Student: A phenylalanine on the target's first helix stands out at this site, a bare aromatic ring beside a glutamate. The target is an ArnR1-like winged helix-turn-helix domain-containing protein from Clostridium homopropionicum, possibly just one domain of it, and the binder is a nanobody.

Target sequence: MVTELFLNEIYNRISYLAYLYENRTSSINYDKNRISVFNFNLLIKKGYIEVYEDNENKLVTITEKGIEFILSHIEDFKKVS

Starting nanobody: QVQLVESGGGSVQAGGSLRLSCAASGYTFSIPLMGWFRQAPGKEREGVAALRTDDGTTYYADSVKGRFTVSLDNAKNTVYLQMNSLKPEDTALYYCAALADDDDDSDDLILTLYWGQGTQVTVSA

In silico complex, binder last:
Amino acid sequence: MVTELFLNEIYNRISYLAYLYENRTSSINYDKNRISVFNFNLLIKKGYIEVYEDNENKLVTITEKGIEFILSHIEDFKKVS
Amino acid sequence: QVQLVESGGGSVQAGGSLRLSCAASGYTFSIPLMGWFRQAPGKEREGVAALRTDDGTTYYADSVKGRFTVSLDNAKNTVYLQMNSLKPEDTALYYCAALADDDDDSDDLILTLYWGQGTQVTVSA
């Protein structure tokens, strides 16, 4: 639904960054179902994530800036779960 | 701040057509998603159509698919809603909506939702 599209897009950047933080010790391929191309490229541009590409992989790693962002806001996330 | 100005509303007979416009202005770095919502009296506001500004992907509510077309003029930051084969149940106040980056929200990562004031569409039987 269009309404759900708007709601999901509002939080898409922060929810994706939190997902990468929770999985920061794992190899994560880019998944277009988890984040829009626009938001993904924005996180790269702002320095929150890095991308390593080889032949058929597009691996995504949260940066130190991204980790610091999540940790500084962790108080705000305690009540979500 | 982003401002959205709708135009093109009016009254038509069933089966008729209208074209709504929404011009976005203000200081912004990007508007990744734009779209249209509507609200009929006594009903909740519902999403009608949306468009991603980076690749042009469009989305529609089932009730308007095949009758409504959303489009974008990037040069004018203006989104359009072409409404064909209008029905009385399309009668509503139509709102433009935009999700935009603010200059001052670099450490918040949450997009800001902006609304227009609405334009009335009335479809008579």

How does the nanobody meet that ring?

Tutor: The ring is the target's F6, and the binder surrounds it with L33, F37, A97, L99 and L113. Nearby, binder R52 and D101 form salt bridges with target E9 and R13, respectively. Numbering runs sequentially along each chain, without an antibody scheme. All structures here, and all verdicts on whether a change helps, hurts or preserves binding, come from computation rather than measurement. Each mutant is built on and compared with the best design so far, the reference.

Student: What do S30G and P32N do together in CDR1?

Tutor: Computed binding goes down. Both binder residues originally rest against target F38. G30 only grazes it, while N32 keeps that contact and adds a hydrogen bond to target E9. Losing proline may loosen the loop, but this mutant alone cannot separate the two changes.

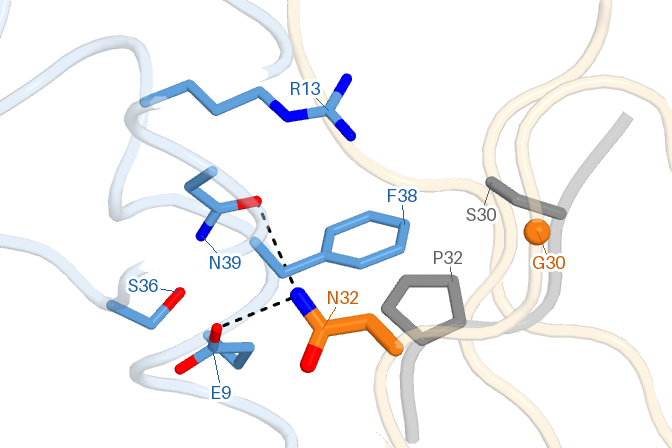
P32N and S30G near target E9 and F38, with old side chains gray, new ones orange and target residues blue. Here and below, any dashes link polar atoms that lie close in one sampled model; the text follows the consensus of the predictions, so the two can differ.

Student: How about S30Q with G35D, also in CDR1?

Tutor: Computed binding drops sharply. Originally binder S30 meets target F38 and binder G35 lies at the fringe of target F6, but the mutant cannot be placed reliably on the target. A charge beside that ring could be costly, though either change might be responsible.

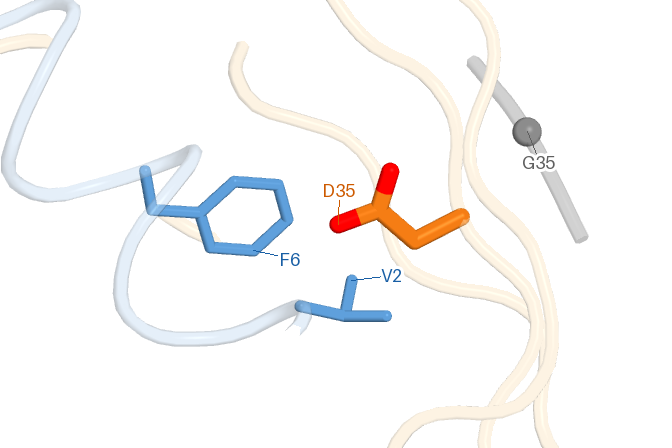
G35D with target V2 and F6.

Student: What happens with L109T in CDR3?

Tutor: It lowers computed binding. The leucine lies against target R13, L43, Y48 and F69, whereas threonine reaches only target K46. A shorter, more polar side chain probably covers this largely hydrophobic patch poorly. Binder L99 also loses contact with target F6.

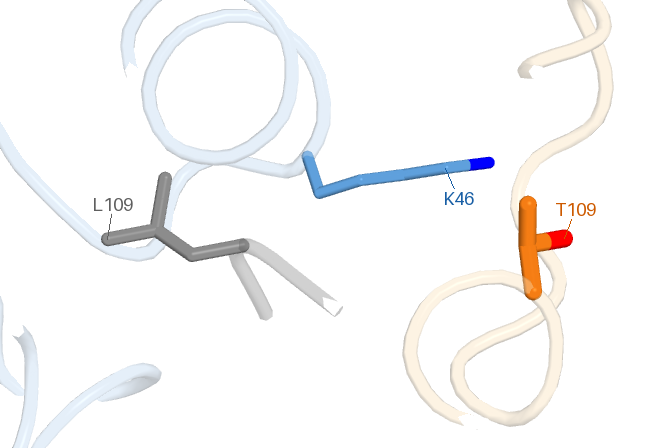
L109T with target K46, the old binder laid onto the new pose.

Student: And R52N in CDR2?

Tutor: Computed binding goes down. The arginine's salt bridge to target E9 disappears, and asparagine finds no lasting partner, probably for lack of reach and charge. The backbone hydrogen bond between binder L111 and target I10 is lost too.

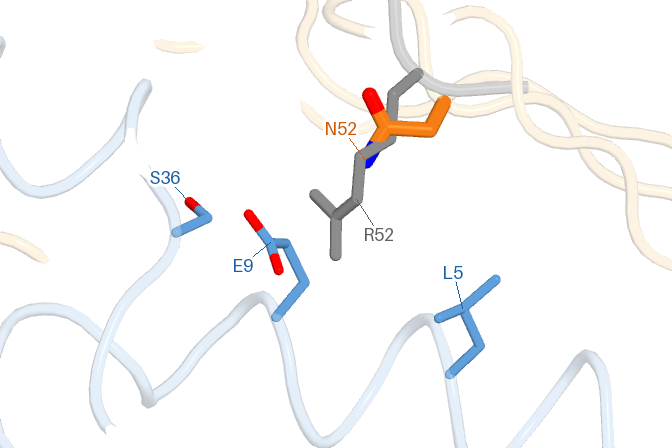
R52N with target L5, E9 and S36.

Student: Suppose L109T is combined with D107Y in the same loop?

Tutor: Computed binding falls steeply. In the reference, binder D107 skims target Y48 and F69, where binder L109 sits more firmly. The mutant has no dependable docked structure. Since L109T alone costs less, the tyrosine seems to add harm, at least in this pairing.

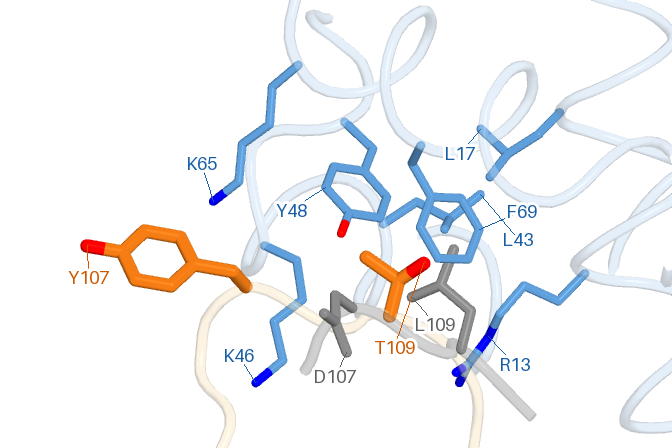
L109T and D107Y near target R13, L43, Y48 and F69.

Student: What does G35D do alone?

Tutor: Computed binding goes far down, again with no trustworthy pose. Glycine leaves room next to target F6, and aspartate would likely crowd that space and bury an unpaired charge. This change is enough to account for the earlier loss alongside S30Q.

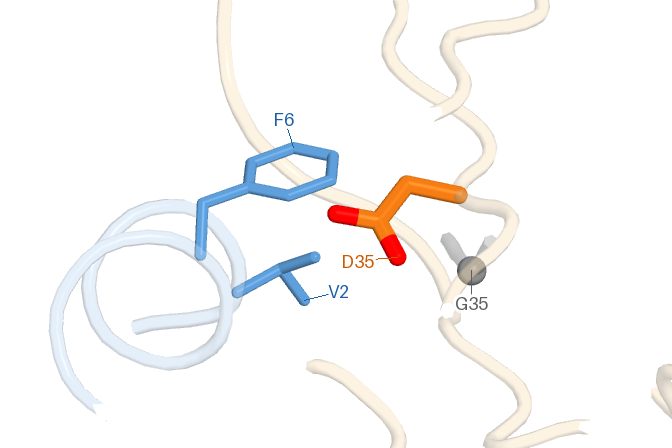
G35D on its own, beside target V2 and F6.

Student: What about S30P?

Tutor: Computed binding holds about steady. Proline leans on target F38 as serine does, suggesting that the serine hydroxyl contributes little. The starting design remains the reference.

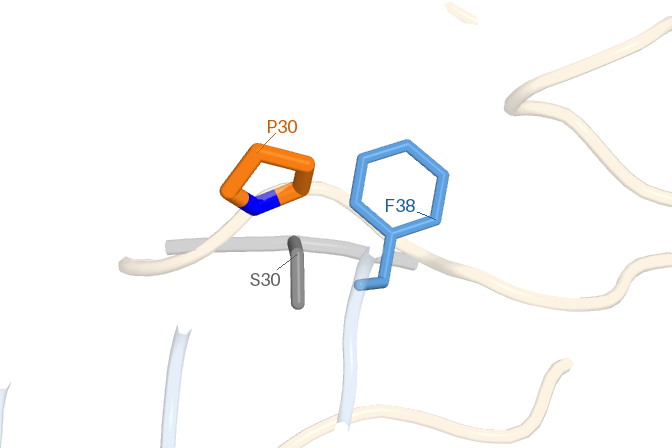
S30P with target F38, the old binder laid onto the new pose.

Student: And S30G alone?

Tutor: Computed binding goes up, and this mutant becomes the reference. The contacts don't explain it: glycine has less contact with target F38 than serine, and binder D54 leaves that ring too. Perhaps the loop settles more comfortably. The result points to P32N as the liability in the first mutant.

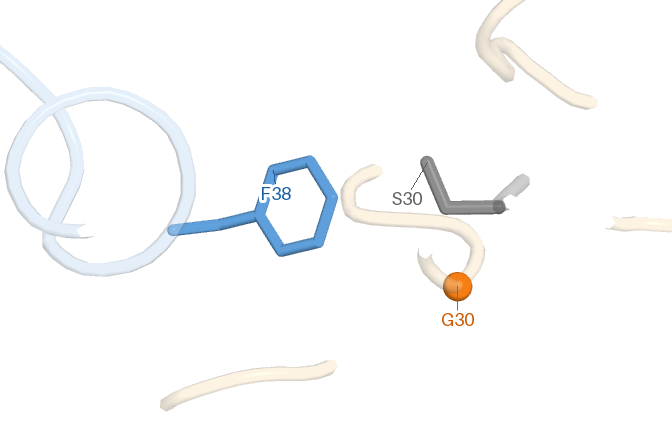
S30G beside target F38.

Student: How do L33Y in CDR1 and L113W in CDR3 fare together?

Tutor: They bring computed binding down sharply. Binder L33 fits against target L5, F6 and E9, and binder L113 also touches F6. With both enlarged, no convincing pose emerges. The space around F6 may be too tight, though neither change can be blamed individually.

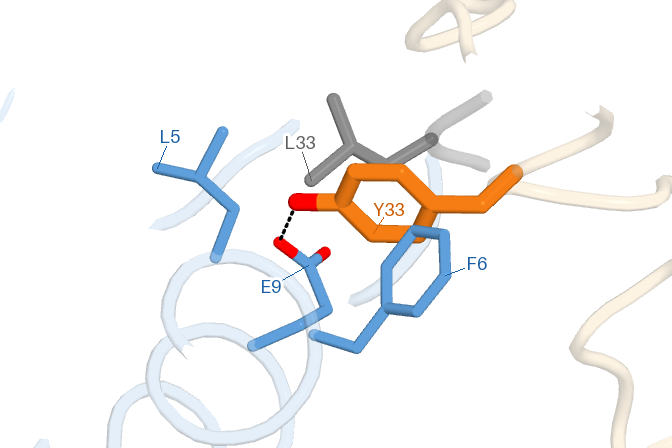
L33Y with target L5, F6 and E9.

Student: What about Y59W in CDR2 with L99V in CDR3?

Tutor: Computed binding rises, so both changes join S30G in the new reference. W59 lies against target L5 as tyrosine does, and V99 keeps leucine's contacts with target F6, E9 and I10. Binder A50 now reaches F6 and binder P32 reaches E9, although binder L111 leaves E9. A broader ring may cover L5 better, or a smaller side chain may let the helix sit closer; the credit belongs to the pair.

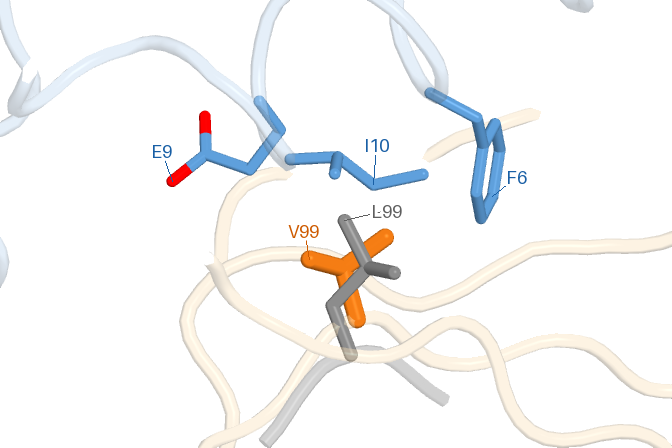
L99V with target F6, E9 and I10.

Student: What does P32S do to this reference?

Tutor: Computed binding goes down a long way. Serine keeps proline's contacts with target E9 and F38 and adds a hydrogen bond to E9. However, the salt bridges from binder D101 to target R13 and binder D105 to target K46 vanish, as does the backbone bond from binder L111 to target I10. With asparagine also apparently unfavorable here, proline's shape and rigidity seem worth more than a hydrogen bond.

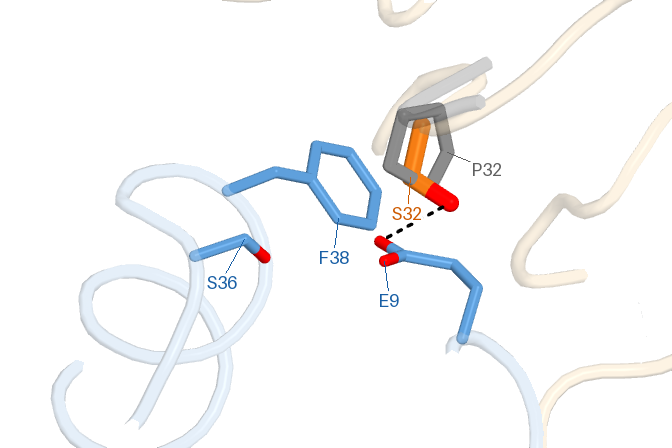
P32S with target E9, S36 and F38.

Student: And R52Y together with D107W?

Tutor: Computed binding declines. In the current reference, binder R52 hydrogen-bonds to the backbone of target K32 and touches target S36, whereas tyrosine only brushes target L5 and E9. W107 makes firmer contact with target Y48 than aspartate does, but binder D105 loses its bridge to target K46. Losing arginine's reach would fit the R52N result, though neither change is isolated.

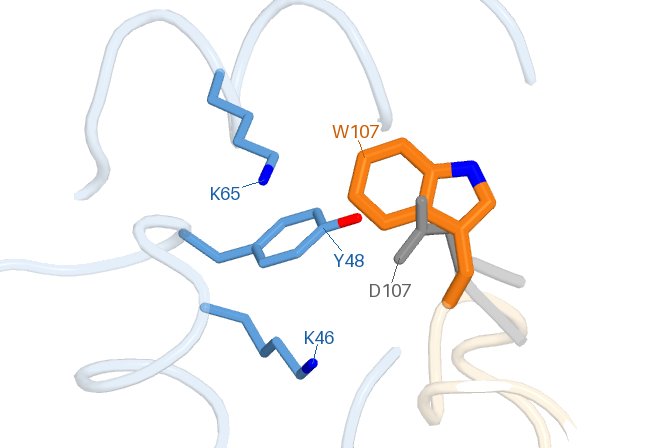
D107W with target K46, Y48 and K65.

Student: What happens with L33G and R52S?

Tutor: There is a large fall in computed binding, and the mutant's placement is uncertain. Glycine removes the side chain covering target L5, F6 and E9, while serine is probably too short to reach target K32 and S36. Either loss could matter.

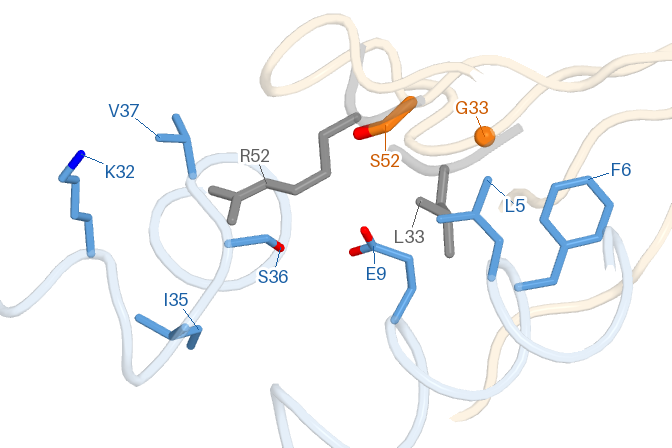
L33G and R52S near target L5, F6, E9, K32 and S36.

Student: How about L109W and L111W, both in CDR3?

Tutor: Computed binding goes down. W109 keeps target R13 and Y48, adding a backbone hydrogen bond with R13 and contacts with target L42 and K46, but gives up target F69. W111 moves from target I10 and R13 to target I14, H73 and D76, losing the backbone bond to I10. The large rings seem to find new surfaces at the expense of the original fit.

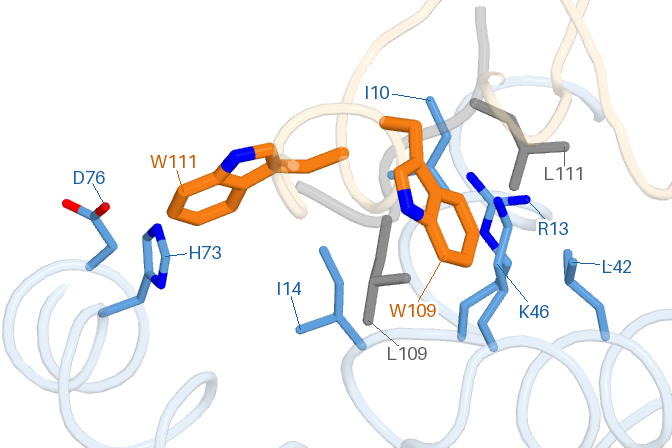
L109W and L111W near target I10, R13, I14, K46 and H73.

Student: What does L111I do?

Tutor: It cuts computed binding heavily. Leucine nestles against target I10 and R13, with its backbone hydrogen-bonded to that of I10. Isoleucine loses the bond and hardly reaches R13. The two are the same size, so branching next to the backbone may be what disturbs the fit.

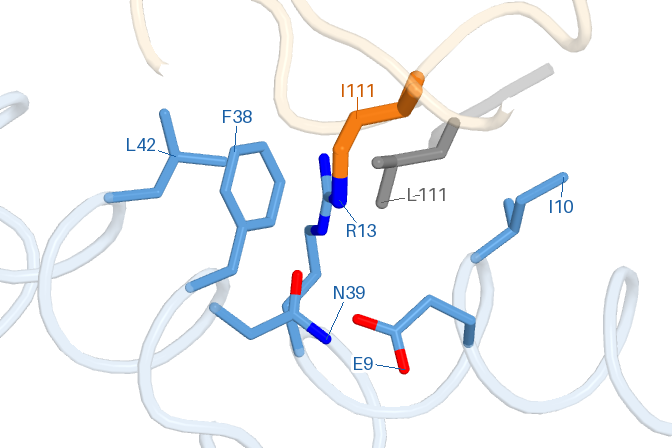
L111I near target E9, I10 and R13.

Student: And L109Y?

Tutor: Computed binding goes down sharply. The binder shifts on the target, and tyrosine retains only a glancing contact with target R13, abandoning Y48 and F69. Binder P32 and L33 also leave target E9. Taken with the threonine and tryptophan mutants, this suggests the patch suits leucine's particular shape.

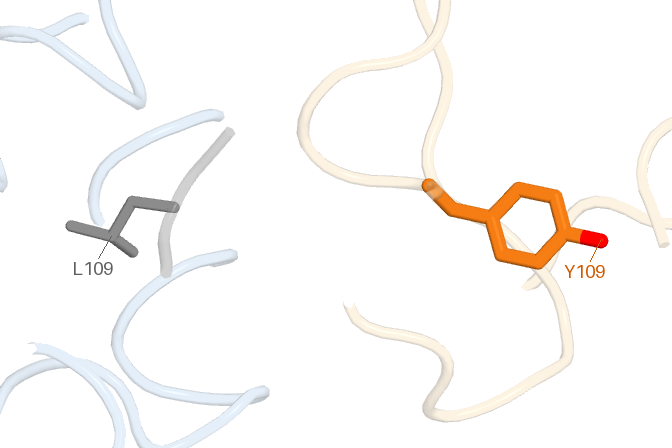
L109Y with the old binder laid onto the new pose and no target residue close enough to draw.

Student: What about A97R in CDR3?

Tutor: Computed binding drops a great deal. Arginine touches target F6 just as alanine does, so the contacts alone don't explain it. A long, charged side chain is probably hard to accommodate among the hydrophobic residues around that ring.

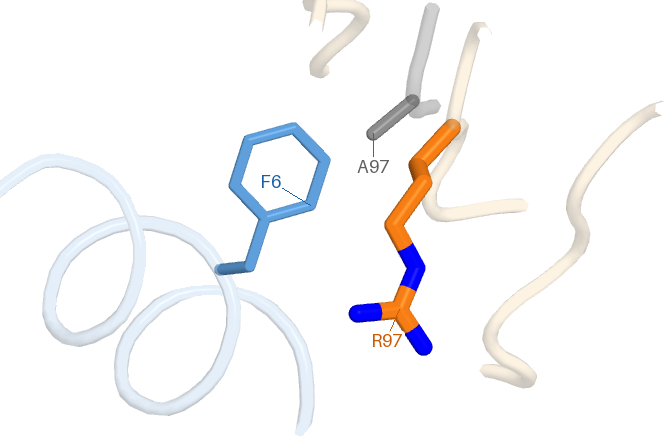
A97R beside target F6.

Student: Which design comes out best overall?

Tutor: The one carrying S30G, Y59W and L99V. Its computed binding is far above that of the start, with moderate confidence in the predicted interface.

Final nanobody: QVQLVESGGGSVQAGGSLRLSCAASGYTFGIPLMGWFRQAPGKEREGVAALRTDDGTTWYADSVKGRFTVSLDNAKNTVYLQMNSLKPEDTALYYCAAVADDDDDSDDLILTLYWGQGTQVTVSA

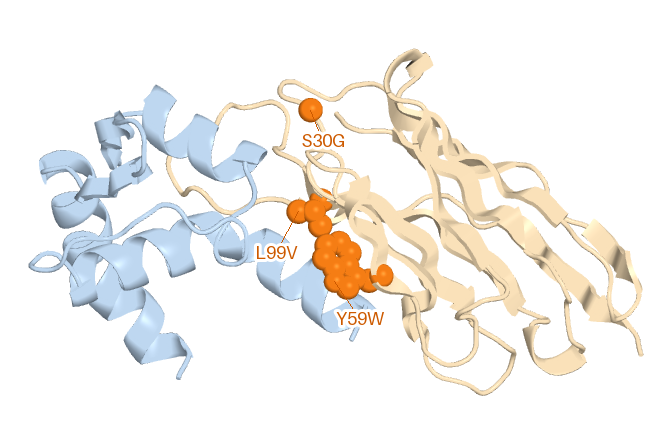
The whole final complex, with the target pale blue, the binder pale orange and the side chains that differ from the start as orange spheres.

Student: So what does this target want from a binder?

Tutor: The predictions favor a snug, uncharged pocket for target F6, lined by binder L33, F37, A50, A97, V99 and L113, with G35 leaving room. Beside it, W59 covers target L5, a choice supported only together with V99. In CDR1, they favor glycine at position 30 and proline at 32, against target E9 and F38.

In CDR3, they favor leucine at 109, against target R13, Y48 and F69, and at 111, where the backbone bonds to target I10. Charges sit best around this core: binder R52 reaches target K32 and S36, while binder D101 and D105 pair with target R13 and K46.

The predictions argue against putting charge at binder positions 35 or 97, replacing R52, trading P32 for a hydrogen bond, or altering the shape of L109 and L111. Here, gaining a contact often comes with lower computed binding when the existing fit is disturbed.